The most distinctive feature of this binding site is a phenylalanine held in a loop with an arginine directly after it, a greasy aromatic ring beside a positive charge. The pair belongs to UPF0310 protein DEW08_28750, from Pseudomonadota.

Target sequence: MAVRSWIAVACAEHVRRGRAEGFMQVCHGKAAPLRRLSAGDRVAYYSPTVTFRGPDPLQAFTAIGLVRPGAPYQADMGYGFHPFRRDVDWLDGAEAPIRPLLDRLEFARGGRTWGYQLRFGLFEVSGADMDLIAGAMGLDDLALRLPPPAQPEIPALLHR

Starting binder, a 64-residue minibinder: DSRLHMVVENLVYQIEDAIDENDEERARRVIELMRRVARQSGNRNFLRLYRQQLRKFQEWLRRQ

The two are predicted to dock like this:
Amino acid sequence: MAVRSWIAVACAEHVRRGRAEGFMQVCHGKAAPLRRLSAGDRVAYYSPTVTFRGPDPLQAFTAIGLVRPGAPYQADMGYGFHPFRRDVDWLDGAEAPIRPLLDRLEFARGGRTWGYQLRFGLFEVSGADMDLIAGAMGLDDLALRLPPPAQPEIPALLHR
Amino acid sequence: DSRLHMVVENLVYQIEDAIDENDEERARRVIELMRRVARQSGNRNFLRLYRQQLRKFQEWLRRQ
């Protein structure tokens, strides 16, 4: 069972909502990106700005957690918007600016520019990159290796 | 306001998709919805985003 590591991209305001309610949304609320995730995978959010396409730059990792068991499910947000979500056990990590990490992040060195991959809403990174991000957020590697809680709530399978 | 920032994000993407697909009618419909959401909310960030999308749409129309 190979645990994978992922970066998701959203403004901080979006990320804080998901943190408070224990979910993630990516790529405009699409299901297909979320189906790539497996339970126990590690995910970190990168936030380029505080608000969606806003003037207040942030350029920081703003959440880090472990993907919970369960398939993507839809929420009803009104206005015809039914985004897919996936539940995450968000850890108590501090925000960490990306710039001090750029020289060590593999995904930032392998592309044309360091920000190229960050244009995508969800992409896979190495375990080493996630370990570096976790450390910058004040967490040790062991917290990210813990599996999700052993008993996810069954209601997601029956009535969601 | 609590859910509207994600709704507005989605409306922006719908407008961009409509323009990319050359679907003028859908772009107009979503821009009108965004205008109503932004005005009813009174949120200055939503109004800024609406104006940005309207400007991009008008530029696209000129290039048709």
């Amino acid at each position: 069972m190979a645990v994978r590591s992922w970066i998701a991209v959203a403004c901080a305001e979006h990320v804080r909502r998901g943190r408070a309610e224990g979910f993630m949304q990516v790529c405009h609320g699409k299901a297909a990106p979320l189906r790539r995730l497996s339970a126990g995978d590690r995910v970190a959010y990168y936030s380029p700005t505080v608000t969606f396409r806003g003037p207040d730059p942030l350029q920081a990792f703003t959440a880090i957690g472990l993907v919970r068991p369960g398939a993507p499910y839809q929420a009803d947000m009104g206005y015809g918007f039914h985004p897919f979500r996936r539940d995450v056990d968000w850890l108590d990590g501090a925000e960490a600016p990306i710039r001090p990490l750029l020289d060590r992040l593999e995904f930032a060195r392998g592309g044309r520019t360091w920000g190229y991959q960050l244009r995508f809403g969800l992409f896979e990174v190495s375990g080493a990159d996630m370990d570096l991000i976790a450390g910058a957020m004040g967490l040790d590697d062991l917290a990210l290796r813990l599996p999700p809680p052993a008993q996810p709530e069954i209601p997601a399978l029956l009535h969601r | 306001d609590s859910r509207l920032h994600m709704v507005v994000e989605n409306l922006v993407y719908q407008i961009e998709d409509a323009i990319d697909e050359n679907d003028e009618e859908r772009a107009r419909r979503v821009i009108e919805l965004m205008r109503r959401v932004a005005r009813q909310s009174g949120n200055r960030n939503f109004l800024r985003l609406y104006r940005q999308q309207l400007r991009k749409f008008q530029e696209w129309l000129r290039r048709q």

The pair is the target's Phe52 and Arg53. Nearby lie Glu13, His14 and Arg17 on a helix, and Phe23, Met77, Tyr79 and Phe81 in loops. The binder's first helix covered most of this surface, while its third helix reached the Phe52 loop. Structures and verdicts alike were computed, not measured.

The first mutant was His5Phe/Glu16Asp/Leu49Ser. On helix 1, His5 had rested against the target's Glu13 and Glu16 had formed a salt bridge with Arg53; on helix 3, Leu49 had covered Phe52. The mutant was inferior by the score, so the starting design stood. Phe5 gained contact with His14 and Arg17, but Asp16 and Ser49 held nothing steadily. Aspartate is shorter than glutamate, which may be why the salt bridge was lost.

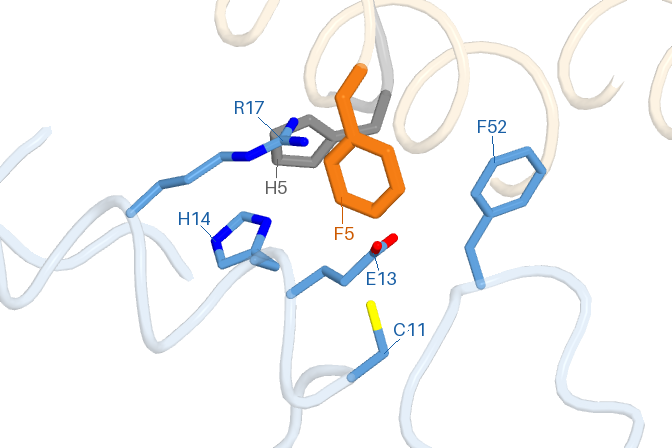
Close-up of His5Phe near the target's Glu13, His14, Arg17 and Phe52, with the old side chain gray, the new one orange and the target's residues blue. The close-ups each come from a single predicted structure, whose polar contacts are dashed; only those that persist from model to model count as bonds in the text.

Met6Phe came next, alone. Met6, on helix 1, had sat among the target's His14, Arg17, Phe23 and Met77. This was a predicted gain, and Phe6 was carried forward. It kept those neighbors and added Gln25, while His5 gained a hydrogen bond to Arg17. A broad aromatic ring probably filled this mixed pocket better than a slim methionine.

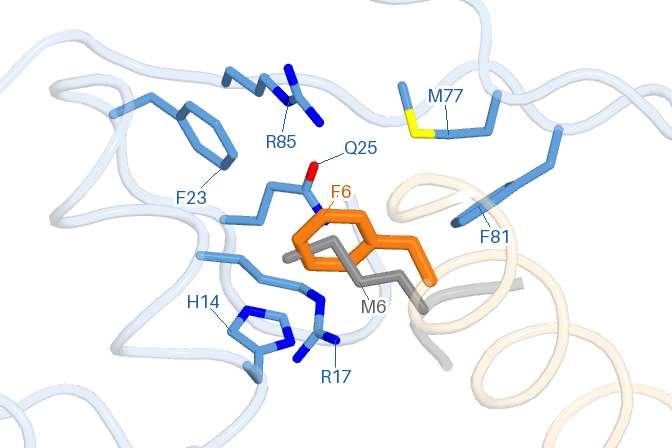
Close-up of Met6Phe among the target's His14, Arg17, Phe23, Gln25 and Met77.

The mutant Phe6Met/Arg48Lys/Leu49Met reversed that substitution and changed two helix 3 residues. Arg48 had hydrogen-bonded to Thr51 and to the backbone of Arg53, and lay against Pro55; Leu49 had touched Phe52 and Arg53. The result was far inferior by the score, and the best design so far was kept. Met6 lost Gln25, Lys48 found no steady partner, and Met49 kept only Phe52. Losing the aromatic ring at position 6 likely contributed, though the mutant cannot divide the blame.

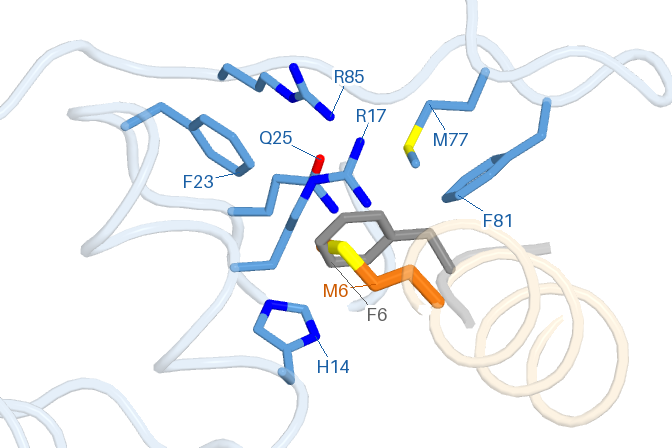
Close-up of Phe6Met among the target's His14, Arg17, Phe23, Gln25 and Met77.

Tyr13Gln/Arg48Trp altered both sides of the Phe52 loop. Tyr13, on helix 1, had lain against the target's His28 and Phe52, and Arg48 had made the bonds just described. A large predicted loss followed, and neither substitution was kept. Gln13 hydrogen-bonded to His28 but left Phe52, and Trp48 only grazed Arg53. Glutamine has no aromatic ring to offer Phe52, a plausible part of the cost.

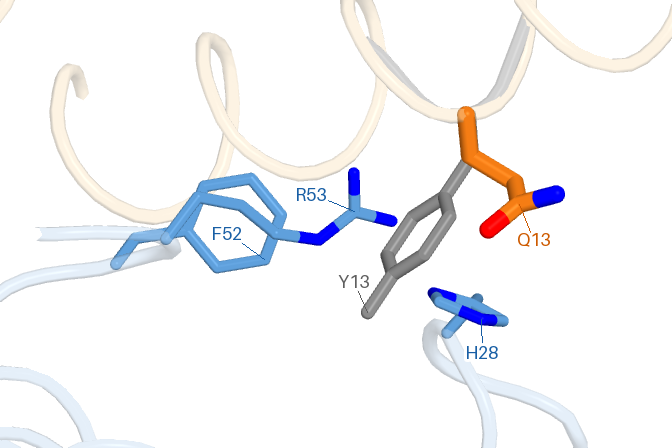
Close-up of Tyr13Gln near the target's His28, Phe52 and Arg53.

In Ser2Met/Glu9Leu, the first position lies in the loop before helix 1, where Ser2 had made slight contact with Arg17. Glu9, on helix 1, had hydrogen-bonded to His14 and rested against it and Phe52. The mutant was far inferior by the score and was dropped. Its binding position was not predicted reliably, so new contacts cannot be read. Leucine cannot replace glutamate's hydrogen bond, which may have mattered.

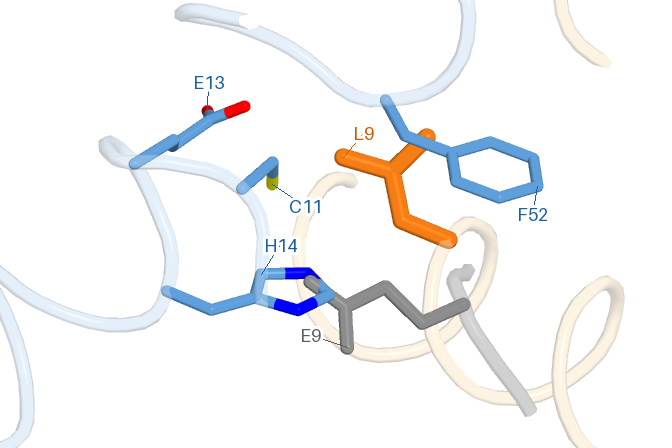
Close-up of Glu9Leu near the target's Glu13, His14 and Phe52.

Val7Leu/Glu9Tyr/Tyr13Leu changed three helix 1 residues. Val7 had touched the target's Met77 and Tyr79, Glu9 had bonded to His14, and Tyr13 had covered His28 and Phe52. Again the predicted loss was large, and the best design so far remained in place. The modelled placement was too uncertain to show what replaced those contacts. Removing the negative charge at position 9 is one possible cause among several.

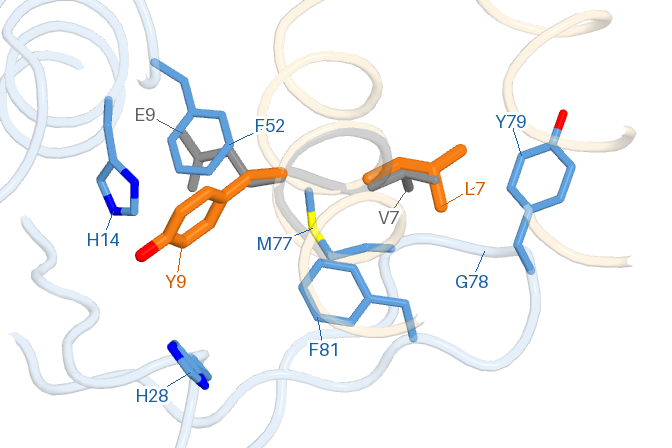
Close-up of Val7Leu and Glu9Tyr near the target's His14, Phe52, Met77 and Tyr79.

Phe6Tyr/Asn10Val/Leu49Pro touched helices 1 and 3. Phe6 had filled its pocket around His14, Arg17, Phe23, Gln25 and Met77; Asn10 had rested against Phe81, and Leu49 against Phe52 and Arg53. By the score this mutant was much inferior, and nothing was carried forward. Here too, the binder could not be placed with confidence. Proline tends to disrupt helices, so Leu49Pro is a reasonable suspect, though not an isolated one.

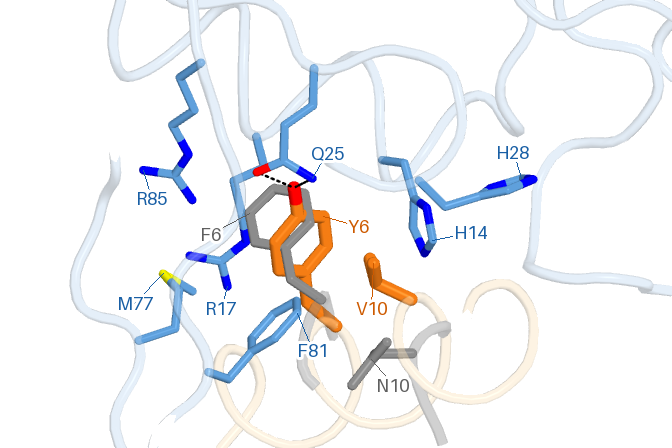
Close-up of Phe6Tyr and Asn10Val near the target's His14, Arg17, Gln25 and Met77.

Arg48Lys was then tried by itself, testing the residue that had bonded to Thr51 and the backbone of Arg53. The mutant was inferior by the score, and Arg48 stayed. Lys48 made no steady contact with the target. Elsewhere, Asn10 and Asp17 gained hydrogen bonds to Gln25 and His28, but His5 lost Arg17. Both side chains are positive, so charge alone does not seem enough; arginine's greater capacity for hydrogen bonding probably counted.

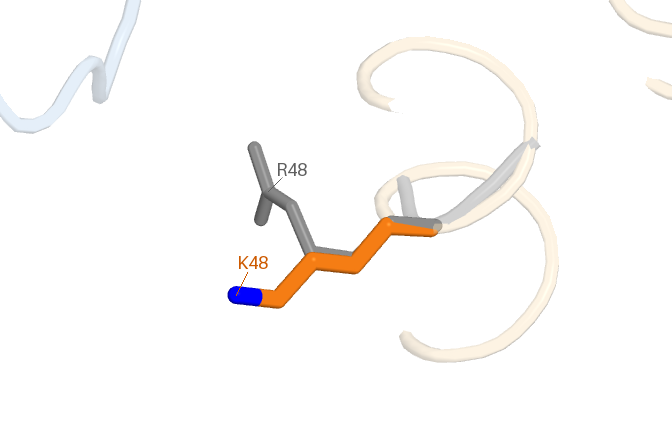
Close-up of Arg48Lys with the old binder laid onto the new pose, where no target residue is close enough to be drawn.

Leu11Phe/Phe46Tyr/Gln52Asn involved residues with little role at the interface: Leu11 on helix 1 and Phe46 on helix 3 had no steady target contact, and Gln52, also on helix 3, only brushed Arg53. The mutant was superior by the score, and all three substitutions were carried forward. Phe11 now rested against the target's Tyr79, while Tyr46 and Asn52 made no steady contact. The new pairing of aromatic residues may explain the gain, but the other two substitutions cannot be excluded.

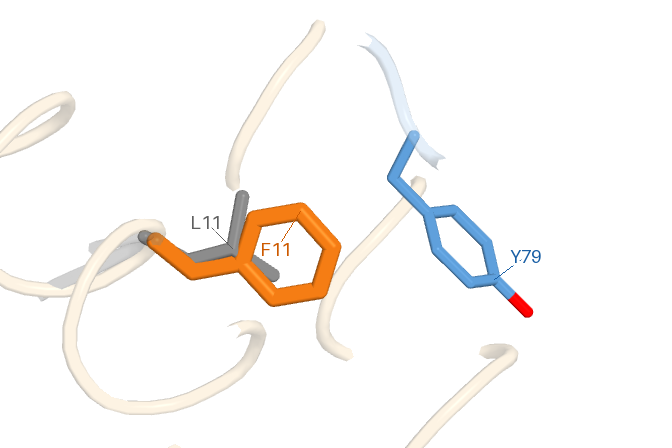
Close-up of Leu11Phe beside the target's Tyr79.

Glu9Ile/Asn10Leu placed two greasy residues side by side on helix 1. Glu9 had bonded to His14 and touched Phe52; Asn10 had lain against Phe81. This mutant showed a large predicted loss and was set aside. Ile9 kept Phe52 but lost His14, while Leu10 kept Phe81 and added Pro83. Extra greasy contact evidently did not compensate, perhaps because isoleucine cannot form the lost hydrogen bond.

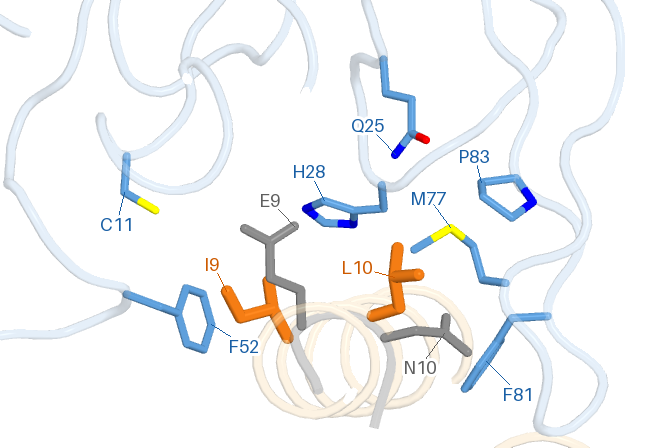
Close-up of Glu9Ile and Asn10Leu near the target's Phe52, Phe81 and Pro83.

In Glu16Met/Arg48Leu, both charged residues facing the Arg53 loop were replaced. Glu16 had held Arg53 by a salt bridge, and Arg48 had hydrogen-bonded to its backbone. The score placed the mutant far below the best design so far, which was retained. Met16 made only slight contact with Arg53, and Leu48 made none that was steady. Neither uncharged side chain could restore the polar interactions, a likely reason for the loss.

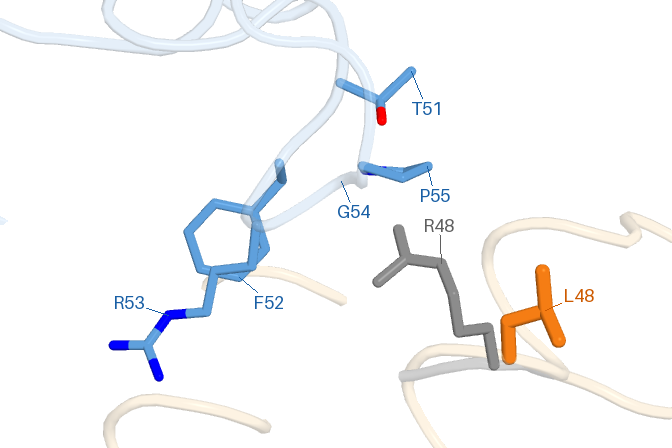
Close-up of Arg48Leu near the target's Thr51, Phe52, Arg53 and Pro55.

Tyr13Glu/Glu16Phe changed two positions on the same helix. Tyr13 had covered His28 and Phe52, and Glu16 had paired with Arg53. It was a heavy predicted loss, and both original residues stayed. Glu13 hydrogen-bonded to His28 but abandoned Phe52; Phe16 had no steady contact. The negative charge had left the position facing Arg53, which probably hurt.

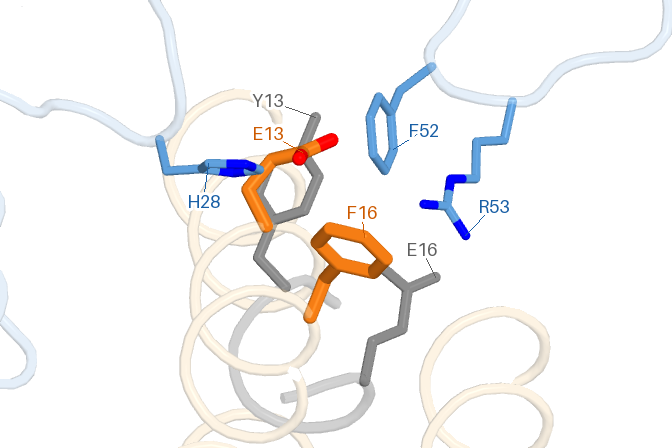
Close-up of Tyr13Glu and Glu16Phe near the target's His28, Phe52 and Arg53.

Arg3Phe was a single substitution near the start of helix 1, where Arg3 had rested against the target's Met77. The mutant was far inferior by the score, and Arg3 was retained. Yet Phe3 kept Met77 and also reached Arg17, Glu21 and Phe23. The contacts do not explain this loss.

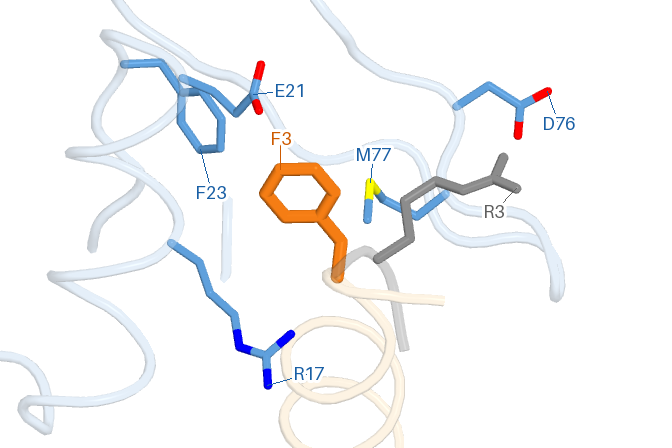
Close-up of Arg3Phe near the target's Arg17, Glu21, Phe23 and Met77.

Phe6Tyr/Val7Leu/Phe11Leu returned to the greasy face of helix 1. Phe6 had filled the pocket around Phe23, Val7 had touched Met77 and Tyr79, and Phe11 had rested against Tyr79. The combination was inferior by the score and was not adopted. Tyr6 gained a hydrogen bond to the backbone of His14 and touched Phe81, but lost Met77; Leu7 likewise exchanged Met77 for Phe81. Leu11 had no steady contact, so losing its aromatic ring beside Tyr79 may have contributed.

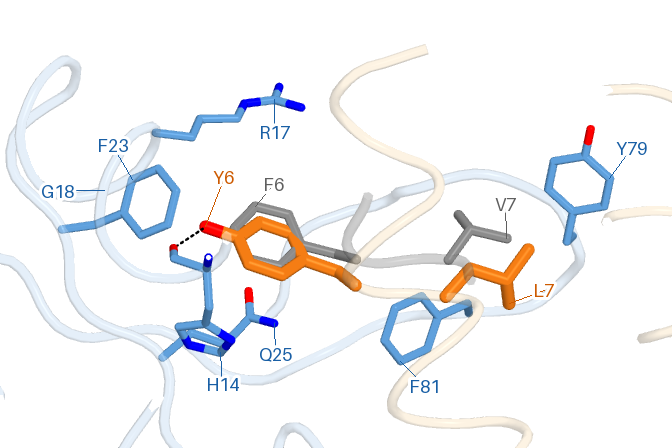
Close-up of Phe6Tyr and Val7Leu near the target's His14, Phe23, Tyr79 and Phe81.

Ser2Tyr/Arg3Leu/His5Tyr enlarged or greased the binder's leading end. Ser2 had touched Arg17, Arg3 had touched Met77, and His5 had lain against Glu13, His14 and Arg17. A predicted loss resulted, and the best design so far was unchanged. Tyr2 stayed at Arg17, its backbone now hydrogen-bonded there; Leu3 kept Met77, and Tyr5 added Phe52. With contacts kept or extended, the model offers no clear reason.

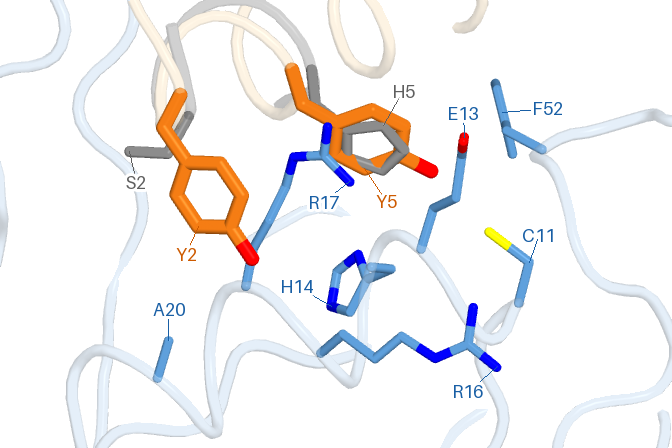
Close-up of Ser2Tyr and His5Tyr near the target's Glu13, His14, Arg17 and Phe52.

Ser2Tyr/Val37Met/Arg48Asp drew on all three helical regions. Ser2 had touched Arg17, Val37 on helix 2 had rested against Tyr79, and Arg48 had bonded to the backbone of Arg53. The mutant was far inferior by the score, so none of it was kept. Tyr2 and Met37 preserved their predecessors' contacts, whereas Asp48 had no steady one. The shorter aspartate probably could not replace arginine's hydrogen bond.

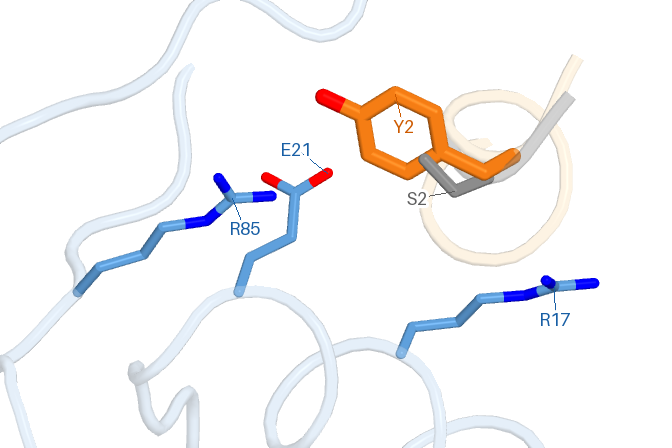
Close-up of Ser2Tyr near the target's Arg17 and Glu21.

His5Ile/Val7Ile put branched, greasy side chains at two helix 1 positions. His5 had lain against Glu13, His14 and Arg17, and Val7 against Met77 and Tyr79. The mutant was superior by the score, and both substitutions were carried forward. Ile5 and Ile7 kept the same neighbors, so their own contacts explain little. Tyr46, however, gained a hydrogen bond to Glu13, which may have helped.

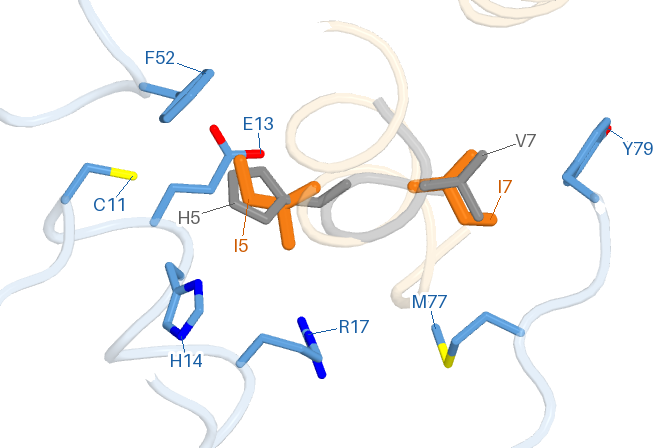
Close-up of His5Ile and Val7Ile near the target's Glu13, His14, Arg17, Met77 and Tyr79.

Arg3Met revisited the start of helix 1, where Arg3 now hydrogen-bonded to the backbones of Asp76 and Met77 and rested against Met77. By the score the mutant was about level with the best design so far, and Arg3 was kept. Met3 lost those bonds but touched Arg17, Glu21, Phe23 and Met77. Greasy contact may have offset the lost hydrogen bonds. Phe3 had reached the same residues and fared far worse, so contacts alone do not settle what this position needs.

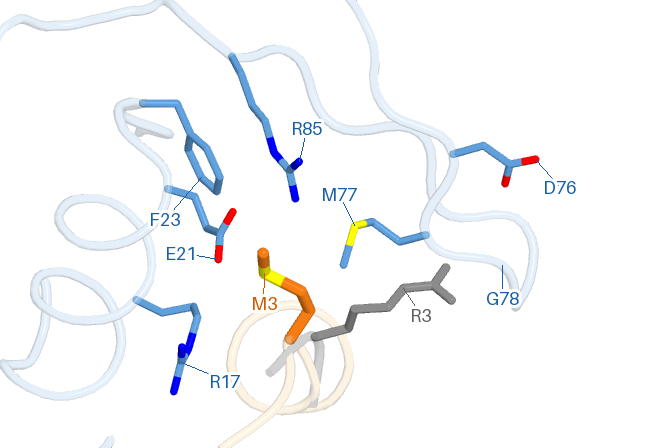
Close-up of Arg3Met near the target's Arg17, Glu21, Phe23, Asp76 and Met77.

The overall best was therefore the His5Ile/Val7Ile mutant, which also carried Met6Phe and Leu11Phe/Phe46Tyr/Gln52Asn. It was far superior to the starting design by the score, with a confidently predicted interface.

Final binder: DSRLIFIVENFVYQIEDAIDENDEERARRVIELMRRVARQSGNRNYLRLYRNQLRKFQEWLRRQ

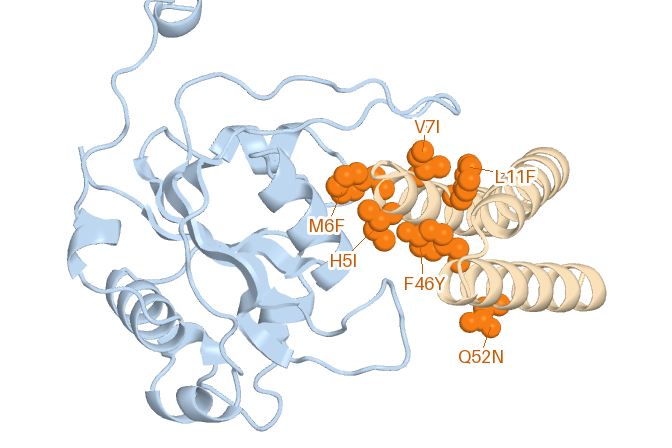
The whole final complex, with the target pale blue, the binder pale orange and the side chains that differ from the start shown as orange spheres.

What the predictions favor is a greasy first helix with polar residues at chosen points. Position 6 is the clearest case: phenylalanine beat methionine on its own, in the pocket formed by the target's His14, Arg17, Phe23, Gln25 and Met77. Tyrosine there appeared only in losing combinations. Isoleucine at positions 5 and 7, beside Glu13 to Arg17 and beside Met77 and Tyr79, belonged to a gain but was not separated. The same doubt covers phenylalanine at position 11, facing Tyr79.

Around the Phe52 loop, the predictions favor keeping Tyr13 against Phe52 and His28, Glu9 bonded to His14, and Glu16 paired with Arg53. Every replacement at these positions lost, though always alongside other changes. Arg48 has firmer support, since even lysine alone was worse. Leu49, against Phe52, is best left alone, with the same caution about combined changes.

Position 3 accepted arginine or methionine about equally, but phenylalanine there is one to avoid. More broadly, it seems wise not to trade the polar partners of His14 and Arg53 for greasy side chains, and not to judge a substitution by added contacts alone.